Researcher: The target is a HIT domain-containing protein from Bacillales: MSNCPFCHPHLDPSQRIIAENDTCYFLMHDREQDVLVGSGVIVPKQHRATTFELTPTEWSDTYTLLHDAKSFLEETYGPDGYTLGWNVGTASNQTVPHAHLHIIPRYADGPHAGKGLRHWLKRPE

The starting antibody Fv, numbered sequentially along each chain, is: VH: EVQLEESGPELVKPGASVKISCKASGYTRFFHQINWLRQKPGQGLEWIGWVASKKSFYNEKFKDKATLTADTSSSIVYMHLSSLTSDDNAVYFCTRDEIGIYKNYWGEGTLLTVSS VL: DILMTQTPLSLPVSLGDQASISCRSSQSLLDDGGTSYLEWYLQKPGQSPTLLIYKASNRASGVPDRFSGSGSGTDFTLKISRVEAEDLGVYYCFQNLQYPLTFGAGTKLEVK

The two are predicted to dock like this:
Amino acid sequence: MSNCPFCHPHLDPSQRIIAENDTCYFLMHDREQDVLVGSGVIVPKQHRATTFELTPTEWSDTYTLLHDAKSFLEETYGPDGYTLGWNVGTASNQTVPHAHLHIIPRYADGPHAGKGLRHWLKRPE
Amino acid sequence: EVQLEESGPELVKPGASVKISCKASGYTRFFHQINWLRQKPGQGLEWIGWVASKKSFYNEKFKDKATLTADTSSSIVYMHLSSLTSDDNAVYFCTRDEIGIYKNYWGEGTLLTVSS
Amino acid sequence: DILMTQTPLSLPVSLGDQASISCRSSQSLLDDGGTSYLEWYLQKPGQSPTLLIYKASNRASGVPDRFSGSGSGTDFTLKISRVEAEDLGVYYCFQNLQYPLTFGAGTKLEVK
Repeated sequence: MSNCPFCHPHLDPSQRIIAENDTCYFLMHDREQDVLVGSGVIVPKQHRATTFELTPTEWSDTYTLLHDAKSFLEETYGPDGYTLGWNVGTASNQTVPHAHLHIIPRYADGPHAGKGLRHWLKRPE
Repeated sequence: EVQLEESGPELVKPGASVKISCKASGYTRFFHQINWLRQKPGQGLEWIGWVASKKSFYNEKFKDKATLTADTSSSIVYMHLSSLTSDDNAVYFCTRDEIGIYKNYWGEGTLLTVSS
Repeated sequence: DILMTQTPLSLPVSLGDQASISCRSSQSLLDDGGTSYLEWYLQKPGQSPTLLIYKASNRASGVPDRFSGSGSGTDFTLKISRVEAEDLGVYYCFQNLQYPLTFGAGTKLEVK
């Protein structure tokens, strides 16, 4: 059967369902909170391998749920900003083949504040 | 501060059903996962299950005894216990964990006494 | 189901003594990242349980540093360096790695 962590988030005690709508979940995993406080993902409930396979309805529900997630994170953690992103394909290190939008709160006093996606991707090495 | 307010003690006869409530103060917009546990007199704690806005999940031991529901508009969760016997005598707790800050909240418990 | 075995079940102490409580799980509580999903709770007489330790060794907010947790995998220990009167009650270990979530039977810490 499917071992996909995003198809059946309710089966993992550490995977919290924070919010949902008709086609999507907003999830936060306990393990991620040790380093990336408040980080989570928005995923379609149906198994879609990449973001490019989302239906128009799933895209619209992702948009709606992202705003709900932002409201929750503001009330709970008070972030100063967000890094949002999709990793698609192995070159981008997509390790779970179920589409997931990362939502990573950023804090002005946090490590690497002021360093965004382009900083990290442009590093020589 | 989050507080969980459970309904008051229940005294019922064998064979009856009961519905225990747990109201969370503060949030009415986002619904946190609420766990239910029981503690029989002089004994330890048992996990019954949890409920979120549209899902519940049960310990197999309790799947035929308990039904967990949520009214997200009022921030109240309910536990319905059916076909009560003296084996169901216990204090029933609701709890909520705060993800990322490792703090949890417990109701004060609801004493259920099943006697004839 | 993961069985959680606590020893001792009763631990009489004099105030000021060190106390040590053991918890053993029937299966490893390690996740893929090497974190042990083991918590310790204290239930004082007439009260609801409160969280003391999470992830085997981390003190919850507001918990005094005389409490320490250690261990990994299947064997865990809670230590209290100097027992105070407010520490009396029943201590439970708890695993939240997999369903069903399970508790140990408890250890009653009481005055000799």

Modeller: Every structure and change in binding here is a prediction, not a measurement.

Researcher: What happens to affinity with heavy R29->L?

Modeller: In CDR-H1, R29 forms a salt bridge with target D68 and hydrogen-bonds to target S71. Predicted affinity falls sharply. No reliable pose emerges, plausibly because leucine can make neither polar interaction.

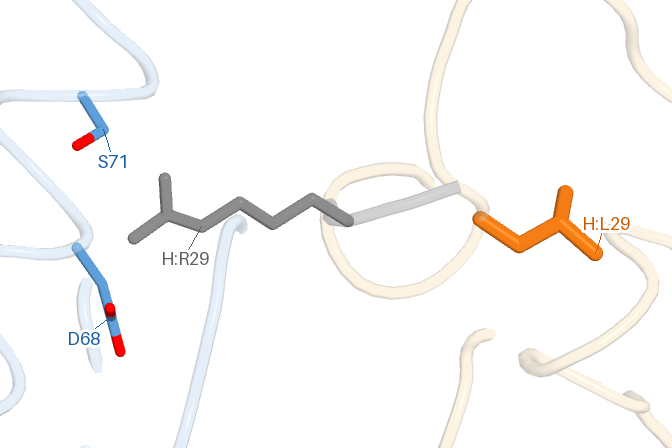
Heavy R29->L overlaid on the earlier pose near target D68 and S71, with the old side chain gray, the new orange and the target blue. In every panel, a dashed line is a polar contact in that particular model; the text follows the consensus of the predictions, so the two can differ.

Researcher: Do heavy F57->I, light D31->M and light Y37->P tighten or loosen the complex?

Modeller: Heavy F57 rests against target H10 and L11, light D31 pairs with target R31, and light Y37 grazes target S14, H29 and R31. The modelled complex loosens greatly, leaving the binder's placement uncertain. Lost packing, lost charge or proline distorting CDR-L1 could each contribute.

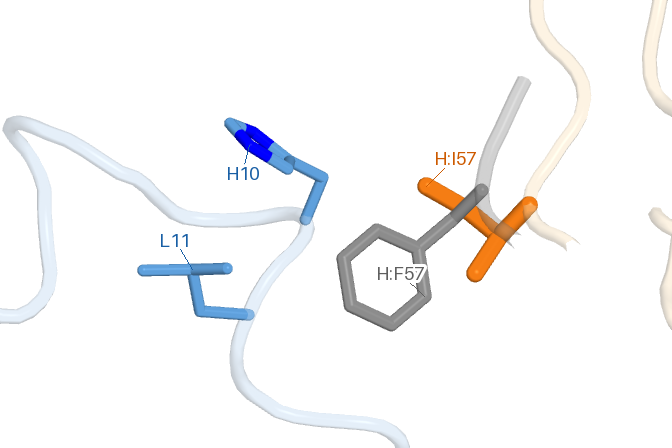
Heavy F57->I beside target H10 and L11.

Researcher: How do heavy F57->R, light Y37->W and light Y99->K rank against the start?

Modeller: This round also alters CDR-L3, where Y99 lies against target L11, D12 and P13. The start is predicted to bind far more strongly. The variant has no dependable pose; replacing two packed rings with charges may be costly.

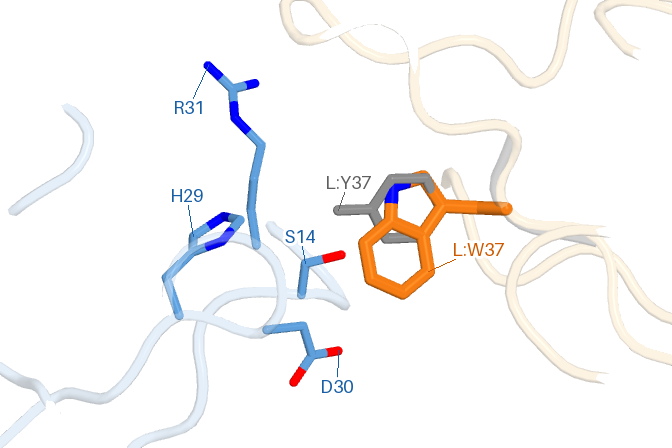
Light Y37->W overlaid on the earlier pose near target S14, H29, D30 and R31.

Researcher: Do heavy F31->K, light D32->E and light Y99->L affect binding at all?

Modeller: Heavy F31 brushes target I18, light D32 skims target R31, and light Y99 covers target L11 through P13. Yes, predicted binding weakens greatly. Without a trustworthy structure, losing the tyrosine again is only one suspect.

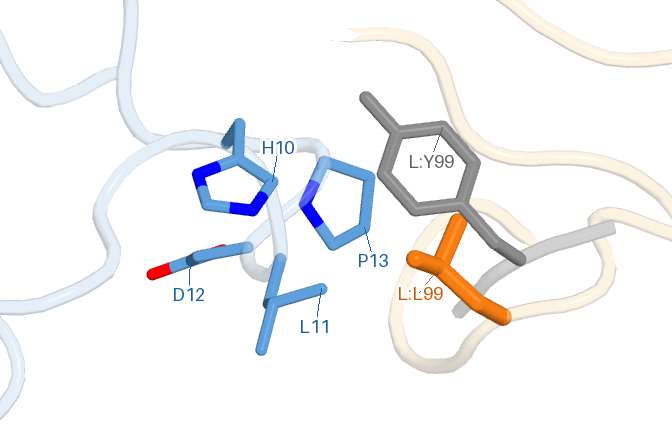
Light Y99->L beside target H10, L11, D12 and P13.

Researcher: Would switching to heavy E98->D improve our hit?

Modeller: E98, in CDR-H3, has no stable target contact. Yes, it is a predicted improvement, and carries forward. Aspartate makes no steady contact either, but heavy D97 gains a backbone hydrogen bond to target R16, heavy I99 meets target H29, and light Y37 meets target D30. The shorter side chain may help its neighbours settle.

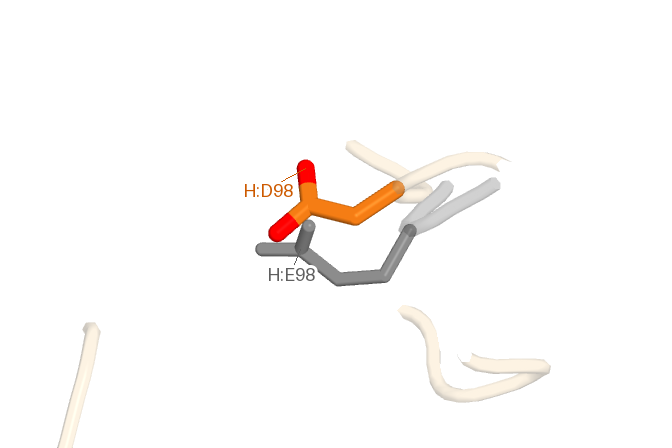
Heavy E98->D, with no target residue near enough to draw.

Researcher: What happens to affinity on adding heavy R29->N, heavy F30->Y and light Q98->M?

Modeller: Heavy R29 hydrogen-bonds to target S71, heavy F30 contacts target D68, S71 and F72, and light Q98 grazes target P13. Predicted affinity holds about steady, so these are dropped. Heavy N29 contacts target D68 and heavy Y30 hydrogen-bonds to target E75, perhaps offsetting polar contacts lost here and elsewhere.

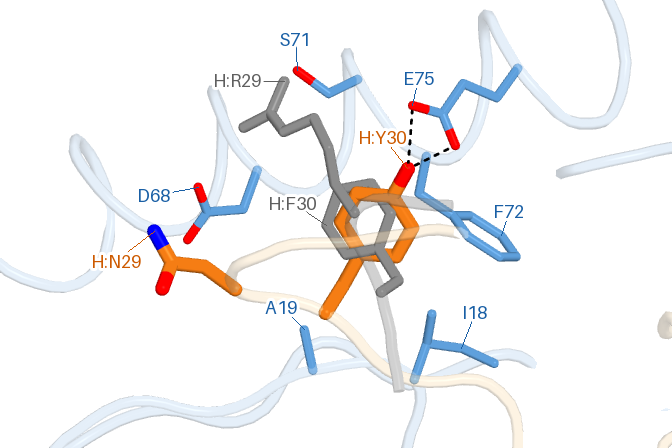
Heavy F30->Y and R29->N among target I18, A19, D68, S71, F72 and E75.

Researcher: Do heavy D97->E and light L97->T tighten or loosen the complex?

Modeller: Heavy D97 holds target R16 by a salt bridge and a backbone hydrogen bond; light L97 brushes target P13. They loosen the modelled complex. Glutamate keeps only the bridge, and light K55 loses its pairing with target D30. These losses may outweigh contacts gained elsewhere.

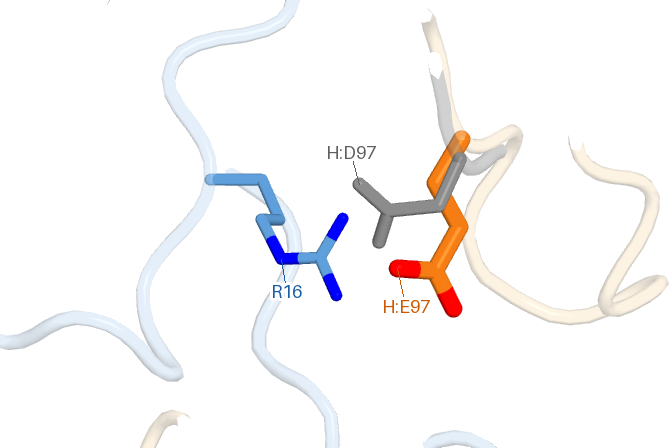
Heavy D97->E beside target R16.

Researcher: Which binds more strongly, the light D32->E variant or the best design so far?

Modeller: D32, in CDR-L1, hardly reaches target R31. Neither; their predictions look equivalent, so aspartate stays. Glutamate keeps the same charge and marginal contact, which probably explains the tie.

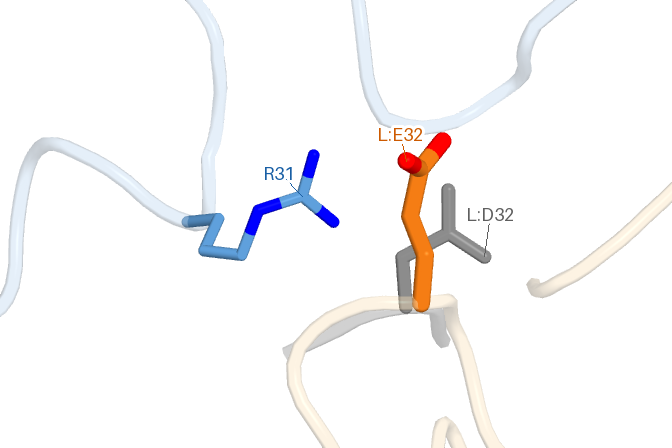
Light D32->E beside target R31.

Researcher: Do heavy Y27->K, heavy G100->Y and light D32->Q do anything to binding?

Modeller: All three originals make glancing contacts: heavy Y27 with target E75, heavy G100 with target D30, Q33 and Y77, and light D32 with target R31. Yes, predicted binding weakens severely, with no convincing pose. Tyrosine might crowd the glycine's site, though this round cannot isolate that.

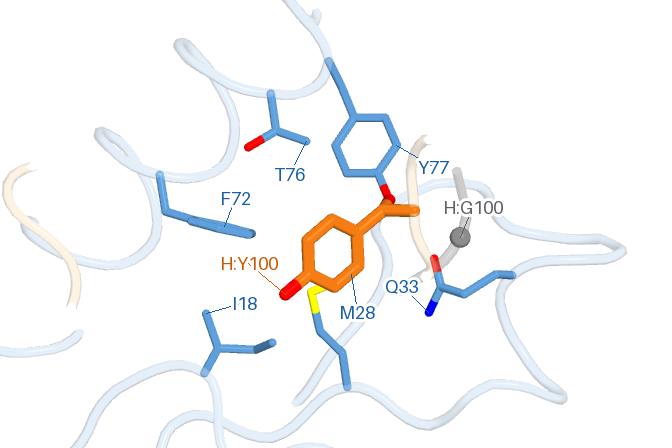
Heavy G100->Y among target I18, M28, Q33, F72, T76 and Y77.

Researcher: Would adopting heavy F30->I and light Y99->W improve our hit?

Modeller: Heavy F30 sits against target D68, S71 and F72, and light Y99 against target L11 and P13. No, it is a predicted setback. Either change of shape could disturb packing, but the pose is too uncertain to tell.

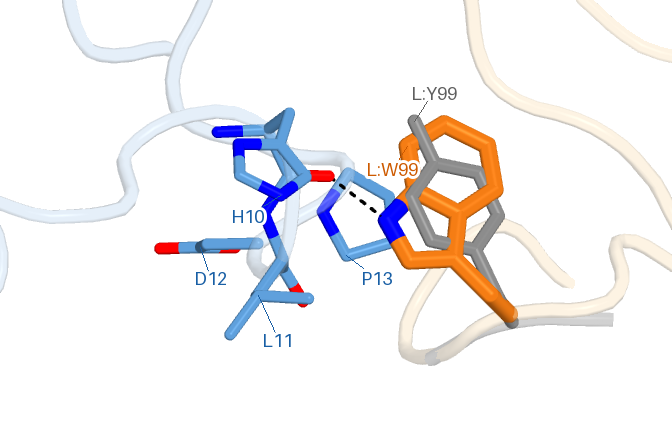
Light Y99->W beside target H10, L11, D12 and P13.

Researcher: What happens to affinity with heavy Y102->G and light Y37->F?

Modeller: Heavy Y102, in CDR-H3, hydrogen-bonds to target D30, while light Y37 leans on target S14 and D30. Predicted affinity falls steeply, and no reliable pose remains. Removing both hydroxyls and a ring may leave that aspartate short of partners.

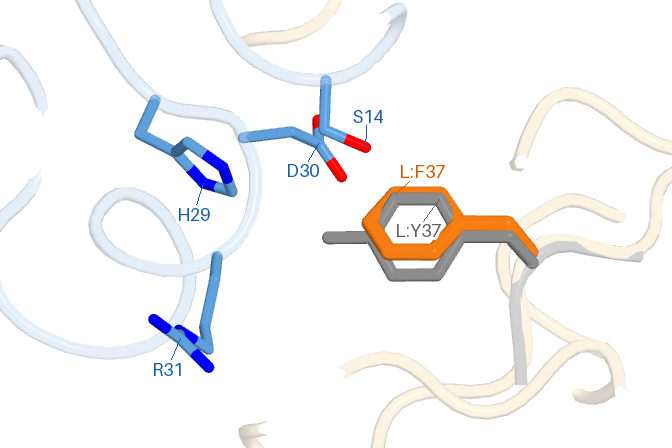
Light Y37->F overlaid on the earlier pose near target S14, H29, D30 and R31.

Researcher: Do heavy Y102->R and light Y37->R tighten or loosen the complex?

Modeller: These replace the same tyrosines around target D30. They tighten the modelled complex greatly, and both are kept. Each arginine forms a salt bridge with target D30; heavy R102 also bridges target D34, and light R37 hydrogen-bonds to target S14. Positive charge seems to suit this acidic patch, though neither mutation earns the credit alone.

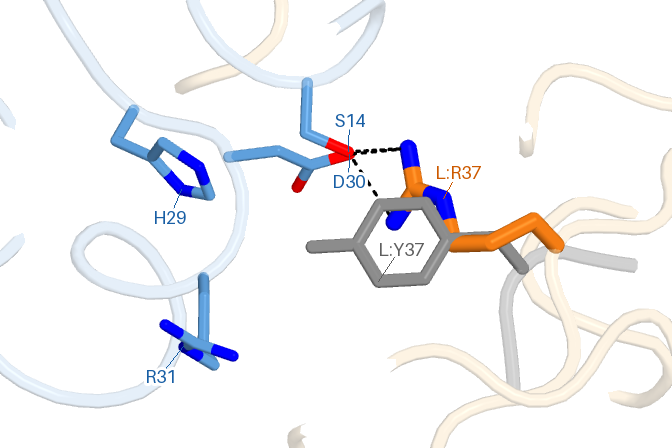
Light Y37->R beside target S14, H29, D30 and R31.

Researcher: How do heavy F30->I, K55->T and I101->L together rank against the best design so far?

Modeller: Heavy F30 touches target A19, D68, S71 and F72. Heavy K55, in CDR-H2, contacts target H10 and I17, with a backbone hydrogen bond to target E20. Heavy I101 meets target T76 and Y77. The variant is predicted to be stronger, and carries forward.

Heavy T55 adds a hydrogen bond to target E20, and heavy L101 keeps its predecessor's partners. Heavy I30 only grazes target I18, but heavy F31 now reaches target A19 and F72, and heavy Y27 hydrogen-bonds to target T76. These gains may more than replace the missing ring.

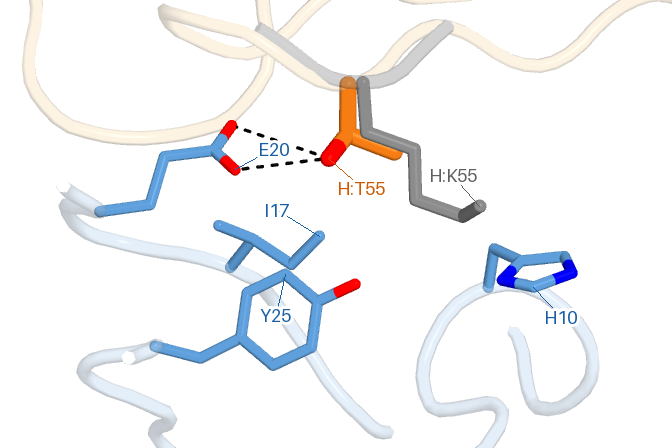
Heavy K55->T beside target H10, I17, E20 and Y25.

Researcher: Do heavy F31->L, S53->K and G100->N change binding at all?

Modeller: Heavy F31 nestles against target I18, A19 and F72, heavy S53 skims target E20, and heavy G100 brushes target M28, Q33, V37 and Y77. Yes, predicted binding weakens. Heavy N100 hydrogen-bonds to target Q33 and Y77, but heavy L31 loses most of the ring's packing and heavy H32 loses its backbone bond with target I18. The losses may dominate.

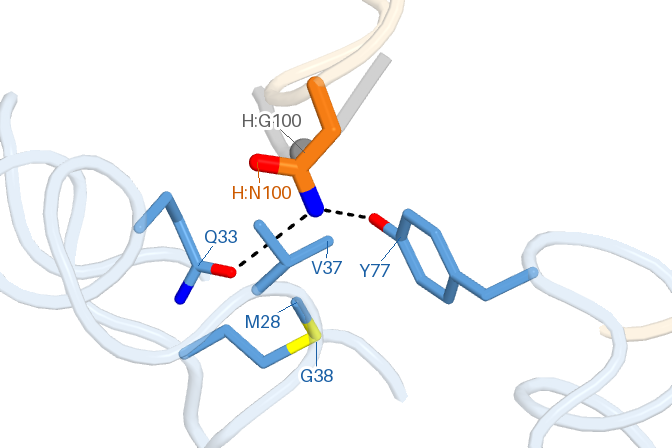
Heavy G100->N among target M28, Q33, V37, G38 and Y77.

Researcher: Which design is best overall?

Modeller: It combines heavy F30->I, K55->T, E98->D, I101->L and Y102->R with light Y37->R, and is predicted to bind far better than the start: VH: EVQLEESGPELVKPGASVKISCKASGYTRIFHQINWLRQKPGQGLEWIGWVASKTSFYNEKFKDKATLTADTSSSIVYMHLSSLTSDDNAVYFCTRDDIGLRKNYWGEGTLLTVSS VL: DILMTQTPLSLPVSLGDQASISCRSSQSLLDDGGTSRLEWYLQKPGQSPTLLIYKASNRASGVPDRFSGSGSGTDFTLKISRVEAEDLGVYYCFQNLQYPLTFGAGTKLEVK

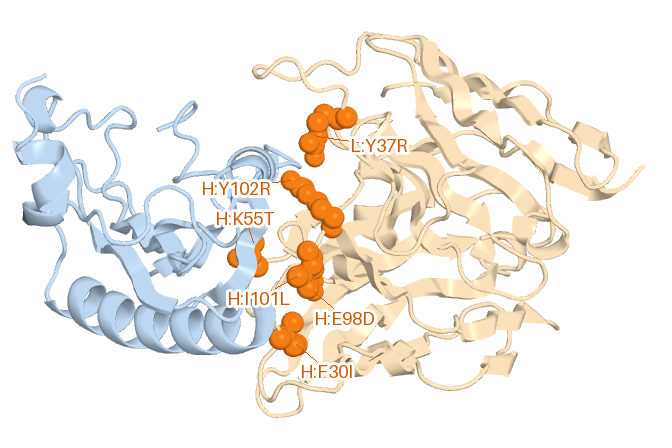
The final complex, with the target pale blue, the binder pale orange and mutated side chains as orange spheres.

Researcher: What does this target want from a binder?

Modeller: The predictions favor positive charge around target D30 and D34, supplied by heavy R102, light R37 and light K55. They also favor arginine at heavy 29 facing target D68, and aspartate at heavy 97 facing target R16, with another aspartate at heavy 98. Heavy T55 offers target E20 a hydroxyl.

Packing comes from aromatic heavy F31, W50 and F57 and light Y99, plus aliphatic heavy I99 and L101. Avoid leucine at heavy 29 and stripping polar partners from target D30. Replacing light Y99, heavy F31 or heavy F57, or enlarging heavy G100, also looks unfavorable, although those mutations appear only in combinations.